Editing a nanobody against a Streptomyces ANTAR domain protein

The target, an ANTAR domain-containing protein from Streptomyces umbrinus: MPSREAQQLRRAMKSRPTIDMARGILMTACSCNPDDAWELLVAVSQNSNTKLHEVAEAVVATTTRQEPMPKKFQQHLATALAAGRRD

The starting nanobody, numbered sequentially along its chain: QVQLVESGGGLVQVGGSLRLSCVVSGSIFNIGVMGWYRQAPGKRREMVADIYNLGVELYAGSVKGRFTISRDNAKKTSYLQMNNVKPEDTGVYYCRLKGSRKYWGQGTQVTVSS

Co-folded model of the target and the binder:
């Protein structure tokens, strides 16, 4: 059986690529820089009380499996985008 | 070279409906945000609606529930469905695209008459 340390490393490695892929998708979809994309993910995670990697998985799924994001994530993303906009 | 061409503007009666279209022509790597802005005489250009590639829609408070933005990525086109129009909706409507650069259309006039 793999060690606990190896299991934790594998989870961290898997979580990081998903988050980075989600940041890339948001960069193109929202026409923003990498830091903005990170802040959008964090805002959705915090406001929906959902773990960051789960939000990231939902973002990636829009591309890899053509699944729409849950409406709660869409609503929080809209709020975050509106807060960052200058009218 | 990228160009945005608006169509569908014109005269519409109060309470009526009008649909604006904006077609993106030319080569562009990514189309992230498509939007509609408007400018009434003597006023600043204001956001009406934005639609993001993930399907998120933002609306100005004055048009929520009356206007609907949509996009067709295959046709590189955005649409603004204007329902229950009011005199204050009169103005020049500009299509905007935000990708690696910001692009603006030349505008289409919408005039709401009683």
């Amino acid at each position: 059986m793999p060690s606990r340390e190896a299991q934790q490393l594998r989870r961290a490695m898997k979580s990081r690529p998903t988050i980075d892929m989600a940041r890339g998708i948001l960069m193109t979809a929202c026409s923003c820089n990498p830091d903005d994309a990170w802040e959008l993910l964090v805002a959705v995670s915090q406001n929906s009380n959902t773990k960051l990697h789960e939000v990231a998985e939902a973002v990636v799924a829009t591309t890899t499996r053509q699944e729409p994001m849950p409406k709660k994530f869409q609503q929080h993303l809209a709020t975050a985008l509106a807060a960052g906009r200058r009218d | 070279q990228v160009q945005l061409v608006e169509s569908g503007g014109g005269l519409v009666q109060v309470g009526g409906s009008l649909r604006l279209s904006c077609v993106v022509s030319g080569s562009i790597f990514n189309i992230g945000v498509m939007g509609w802005y408007r400018q009434a005489p003597g006023k600043r250009r204001e956001m009406v609606a934005d639609i993001y590639n993930l399907g998120v829609e933002l609306y100005a408070g004055s048009v929520k529930g009356r206007f609907t933005i949509s996009r067709d990525n295959a046709k590189k086109t955005s649409y603004l469905q204007m329902n229950n129009v009011k005199p204050e909706d009169t103005g020049v409507y500009y299509c905007r695209l935000k990708g690696s650069r910001k692009y603006w259309g030349q505008g289409t006039q919408v005039t709401v008459s009683s």

The site is largely helical. The binder's CDR2 covers target Ala29, Cys30, Thr62, Leu77, Ala78, Leu81 and Ala82. Binder Lys98 in CDR3 meets target Ser31 in a loop, while binder Tyr37 and Asp50 engage target Arg85. All structures and binding outcomes here come from computation, with nothing measured in an assay.

Each mutant is compared with the parent sequence, meaning the best design so far. Edits always refer to the binder.

Does the V33I/D50W mutant show enhanced affinity over the parent sequence?

Prediction: No, diminished. In the parent, CDR1 Val33 rests on target Cys30 and CDR2 Asp50 forms a salt bridge with target Arg85. The edits enlarge both side chains and remove that negative charge. The mutant has no reliable modelled placement, so we cannot tell which change matters.

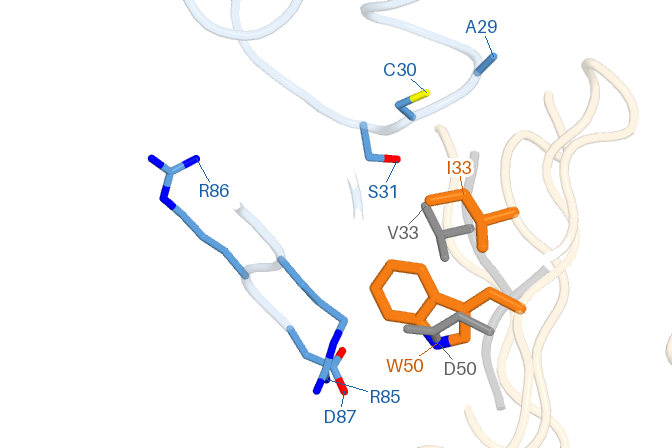
V33I/D50W near target Cys30 and Arg85, with old side chains gray, new ones orange and target residues blue. Each close-up shows one of several predicted models, with close polar atoms joined by dashes; the text counts only contacts that most of the models share.

Is Y52N/G99S harmful or helpful to the complex?

Prediction: Harmful. Binder Tyr52 lies against target Cys30 and Leu81, whereas Gly99 in CDR3 only grazes target Ser31. Small, polar asparagine may cover that nonpolar patch poorly, although no dependable pose emerges to support the idea.

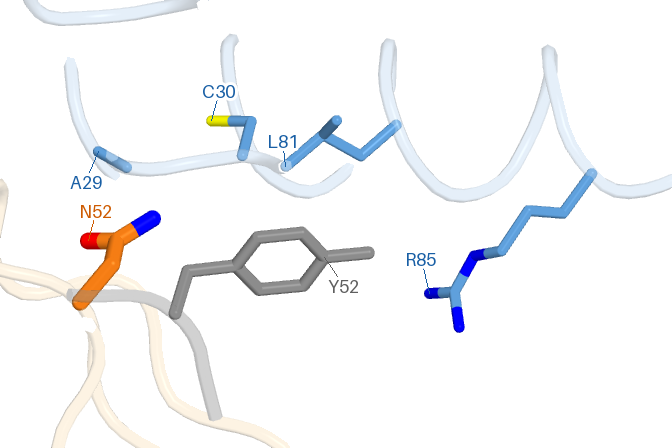
Y52N beside target Cys30 and Leu81.

Would we regret ordering N53L/L54V, as far as binding goes?

Prediction: Probably, as binding gets worse. Both CDR2 residues originally touch target Ala29, and binder Leu54 also reaches target Thr62. One edit removes a polar amide and the other shortens a hydrophobic side chain. Either could matter, and the new contacts are too uncertain to read.

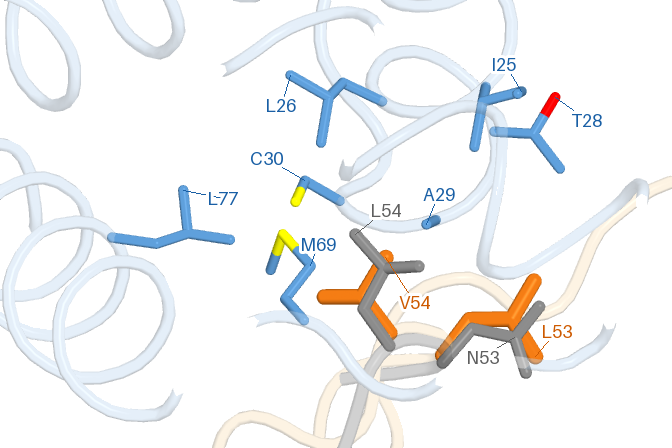
N53L/L54V near target Ile25, Leu26 and Ala29.

Does Y52I/N53Q leave binding intact?

Prediction: Yes, and it improves it. Binder Ile52 keeps tyrosine's contacts with target Cys30 and Leu81. Binder Gln53 stays against target Ala29 and adds a hydrogen bond between their backbones. Elsewhere, the backbone of binder Gly32 bonds to target Ser31, and binder Leu54 and Val56 pick up target Ile25 and Gln74, respectively.

Perhaps the more compact isoleucine lets the loops settle closer, though the two edits share the credit. This mutant becomes the parent sequence.

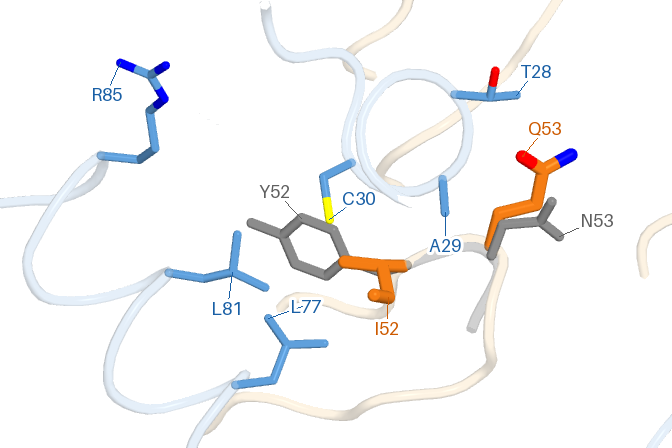
Y52I/N53Q with target Ala29, Cys30 and Leu81.

Does R96I/G99A bind more tightly than this parent sequence?

Prediction: No, less tightly. In CDR3, neither Arg96 nor its replacement holds a steady target contact, and Ala99 skims target Ser31 much as glycine does. The losses lie elsewhere: binder Gly32 gives up its bond to target Ser31, and binder Leu54 leaves target Ile25. That suggests an indirect effect on how the loops sit.

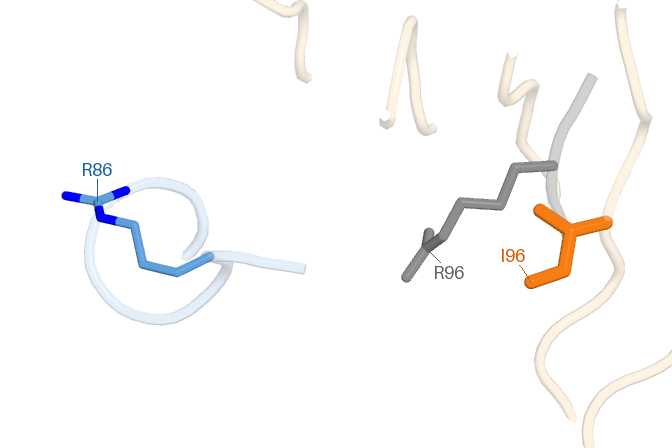
R96I with target Arg86.

Does L58V/G99T help or harm the complex?

Prediction: Neither; it is roughly neutral. Binder Val58 in CDR2 touches target Ala78, Leu81 and Ala82 just as leucine does, so a shorter hydrophobe seems adequate here. Binder Thr99 remains marginal to target Ser31. The bond from binder Gly32 disappears again, so its loss alone is unlikely to explain the previous result. The parent sequence stays.

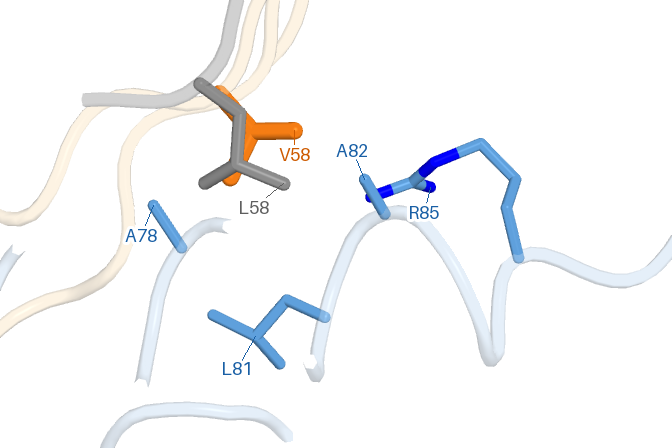
L58V facing target Ala78, Leu81 and Ala82.

Is N30V/I52F an order we would regret?

Prediction: Very likely, since binding gets much worse. Binder Asn30 in CDR1 hydrogen-bonds to the backbone of target Thr28, which a valine side chain cannot do. Phenylalanine also returns a ring to the spot where binder Ile52 meets target Cys30 and Leu81. With no trustworthy pose, both remain suspects.

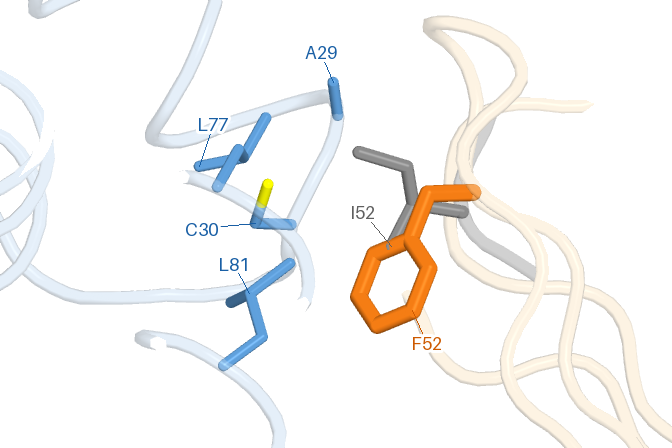
I52F near target Cys30 and Leu81.

Does binding survive G32L/I52T?

Prediction: No, it is severely impaired. Binder Gly32 bonds to target Ser31 through its backbone, and a leucine there may crowd that close approach. Threonine at binder position 52 keeps isoleucine's branching but offers target Cys30 and Leu81 less nonpolar surface. These are inferences from the parent, since the mutant cannot be placed with confidence.

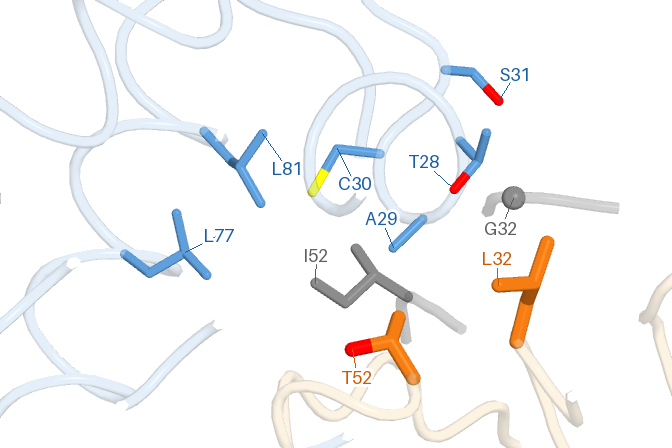
G32L/I52T near target Cys30, Ser31 and Leu81.

Does D50W/R96W show enhanced affinity over the parent sequence?

Prediction: Yes, greatly enhanced. In this parent, binder Asp50 no longer holds its original salt bridge or any steady target contact. Trp50 instead lies against target Arg85, and a broad aromatic ring suits arginine's long chain and flat, charged tip. Binder Trp96, like the arginine before it, has no lasting target contact, though the edit removes a positive charge from the neighborhood. The gain comes even though binder Ile52 and Leu58 both lose target Leu81.

D50W also appears in the first mutant, which fares worse, so its value may depend on its partner edit or on the reshaped CDR2. Both tryptophans are carried forward.

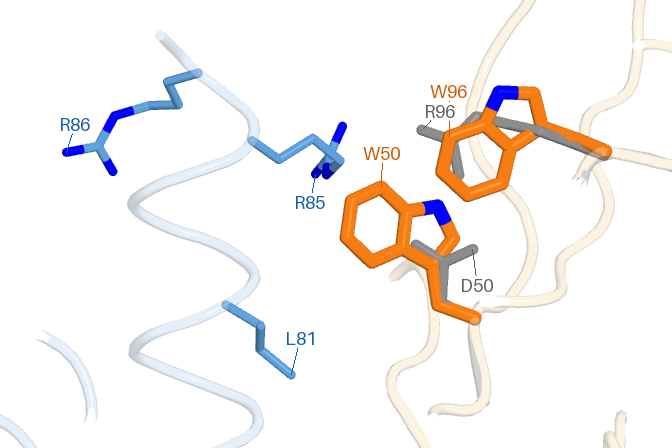
D50W/R96W with target Leu81, Arg85 and Arg86.

Is L54I/K98R harmful or helpful?

Prediction: Helpful. Binder position 54 keeps target Ala29 and trades target Ile25 for Thr62. Binder Arg98 retains lysine's backbone bond to target Ser31 and adds hydrogen bonds to the backbone of target Cys30 and Ser31. Arginine's several donors plausibly suit the exposed carbonyls where a helix ends.

Binder Ile52 and Leu58 also regain target Leu81, and binder Val56 touches target Leu77. Neither edit is tested alone, and both enter the parent sequence.

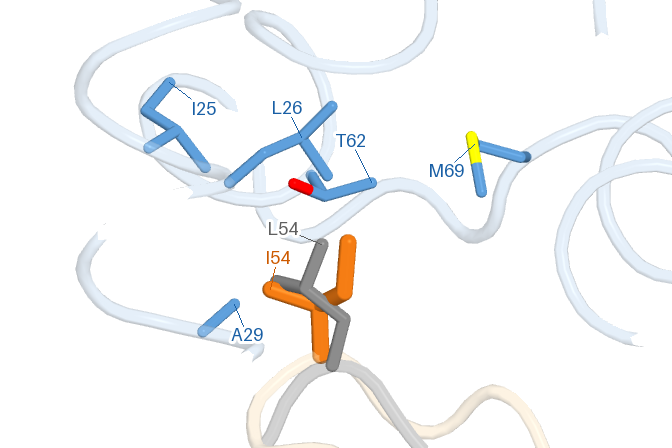
L54I near target Ile25, Ala29 and Thr62.

Would ordering V56A/L58V be cause for regret?

Prediction: Very likely, with binding far weaker. In CDR2, Ala56 keeps target Gln74 and Leu77 but loses valine's contact with Ala78. Binder Val58 touches target Ala78 in place of Leu81 and Ala82, and framework Met47 loses target Arg85. Trimming both side chains probably leaves this helix poorly covered. L58V is tolerated in an earlier mutant, which points toward V56A or the combination, though the parent has since changed.

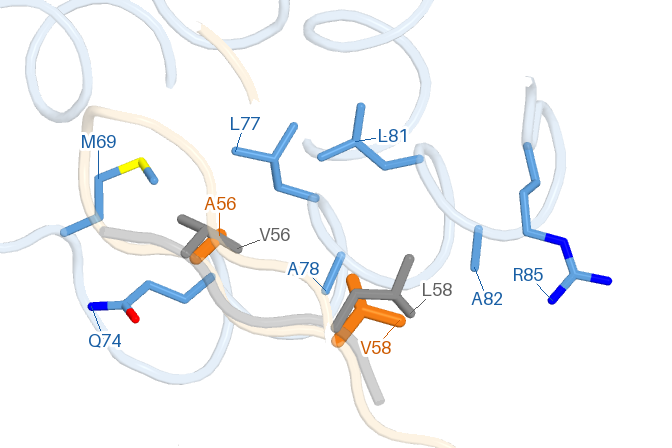
V56A/L58V along target Gln74, Leu77, Ala78, Leu81 and Ala82.

Does V33S/W50Y leave binding intact?

Prediction: No, it impairs binding badly. Serine puts a hydroxyl where binder Val33 offers target Cys30 a nonpolar surface, and tyrosine presents a smaller ring than binder Trp50 does to target Arg85. Both could thin the packing, but no convincing pose is available to check.

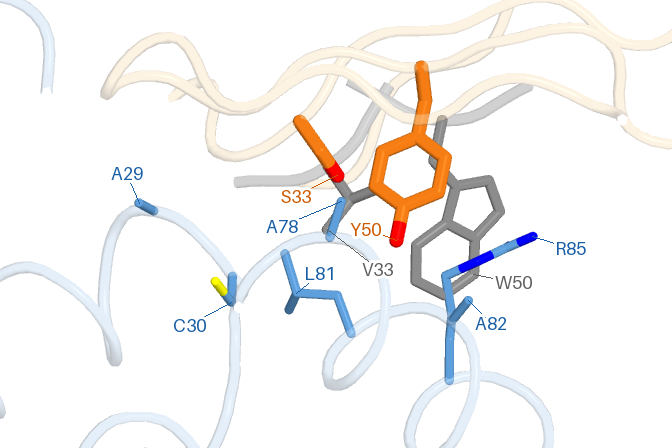
V33S/W50Y near target Cys30 and Arg85.

Does I54V/G99N raise affinity above that of the parent sequence?

Prediction: No, it lowers it sharply. Binder Ile54 spans target Ala29 and Thr62, while binder Gly99 just brushes target Ser31. The mutant's position on the target is unresolved. Valine at 54 again accompanies a setback and may be too short, but each time another edit comes with it.

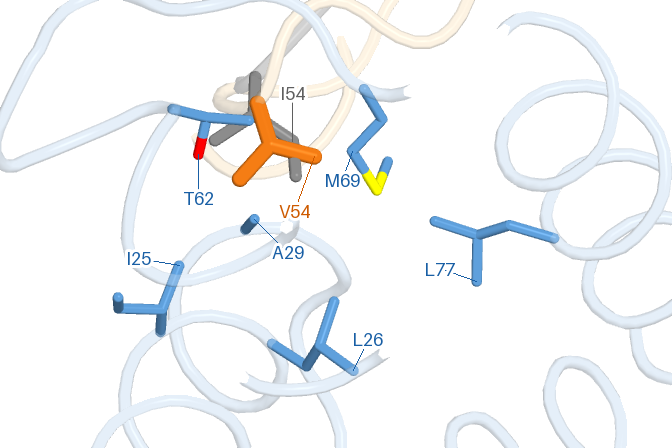
I54V among target Ile25, Ala29 and Thr62.

Is E57D/L58F good or bad for the complex?

Prediction: Bad. In CDR2, Asp57 has only the same faint contact with target Ala78 as glutamate. Binder Phe58 keeps target Ala82 but loses leucine's contact with Leu81. A rigid ring may fit this helix face less well than an aliphatic chain, although the shortened acid could contribute too.

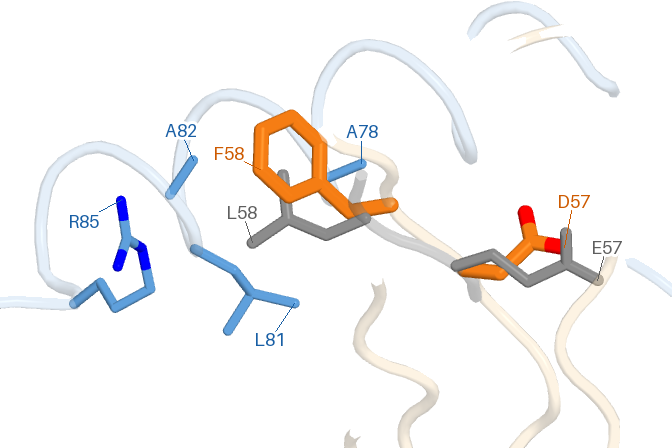
E57D/L58F beside target Ala78, Leu81 and Ala82.

Would we be sorry to have ordered V33P/R98L?

Prediction: Very likely, because binding drops steeply. Binder Pro33 still touches target Cys30. Binder Leu98 rests on target Ser31 and keeps its own backbone bond there, but cannot make arginine's side-chain bonds to the target backbone. Binder Asn30 also loses a hydrogen bond to target Ser31, and binder Leu58 loses target Leu81.

Binder Ile52 gains target Ala29 and binder Lys102 forms a salt bridge with target Asp87, apparently without compensating. The lost hydrogen bonds are a plausible cause, as is proline's constraint on CDR1.

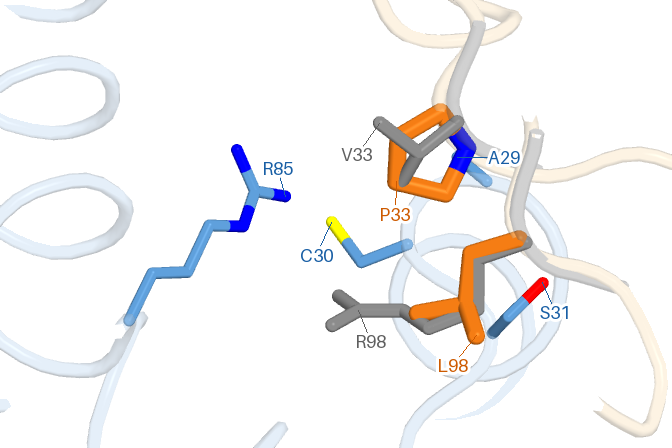
V33P/R98L near target Cys30 and Ser31.

Is binding preserved with I52N/L58Y?

Prediction: No, it is greatly weakened. Binder Ile52 covers target Cys30 and Leu81, and binder Leu58 covers target Leu81 and Ala82. The edits bring an amide and a bulky phenol to this nonpolar surface. No credible pose results, but the outcome echoes the earlier mutants with asparagine at 52 or a ring at 58.

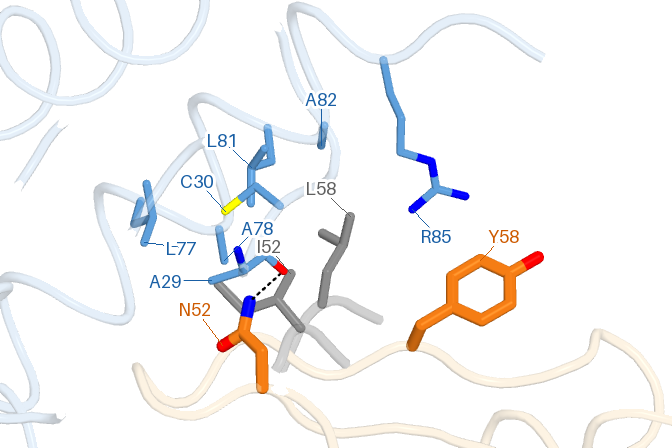
I52N/L58Y near target Cys30, Leu81 and Ala82.

The best design overall carries D50W/Y52I/N53Q/L54I/R96W/K98R. It has a confidently modelled interface and is predicted to bind far better than the starting nanobody.

Its sequence: QVQLVESGGGLVQVGGSLRLSCVVSGSIFNIGVMGWYRQAPGKRREMVAWIIQIGVELYAGSVKGRFTISRDNAKKTSYLQMNNVKPEDTGVYYCWLRGSRKYWGQGTQVTVSS

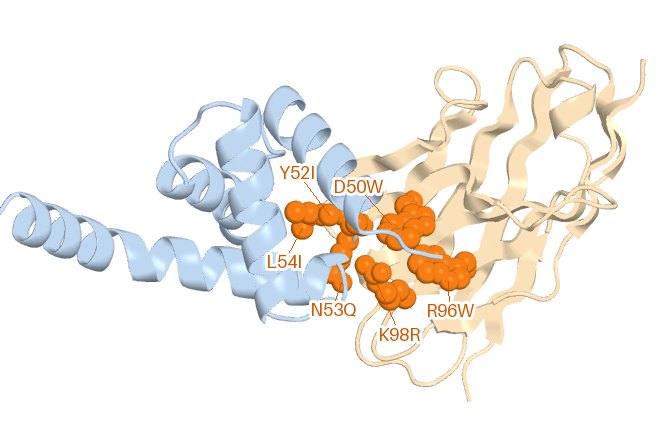
The final complex, with the target pale blue, the binder pale orange and side chains that differ from the start as orange spheres.

So what does this target want from a binder? Over its helices, the predictions favor medium-sized aliphatic side chains: Val33 and Ile52 on target Cys30, Ile54 on target Ala29 and Thr62, Val56 on target Gln74, Leu77 and Ala78, and Leu58 on target Leu81 and Ala82, with Ile52 also reaching Leu81.

Along target residues 28 to 31, they favor hydrogen bonding, from the side chains of binder Asn30 and Arg98 and the backbones of Gly32 and Gln53. At target Arg85, they favor packing by binder Trp50 and Met47, with Trp96 accompanying them despite having no steady contact. Framework Tyr37 adds a hydrogen bond to target Asp87.

Since every edit comes paired, the cautions are provisional. The predictions argue against small polar residues at binder positions 33 and 52, rings at 58, valine at 54, shortening 56 and 58 together, and giving up the hydrogen-bonding side chains at 30 and 98.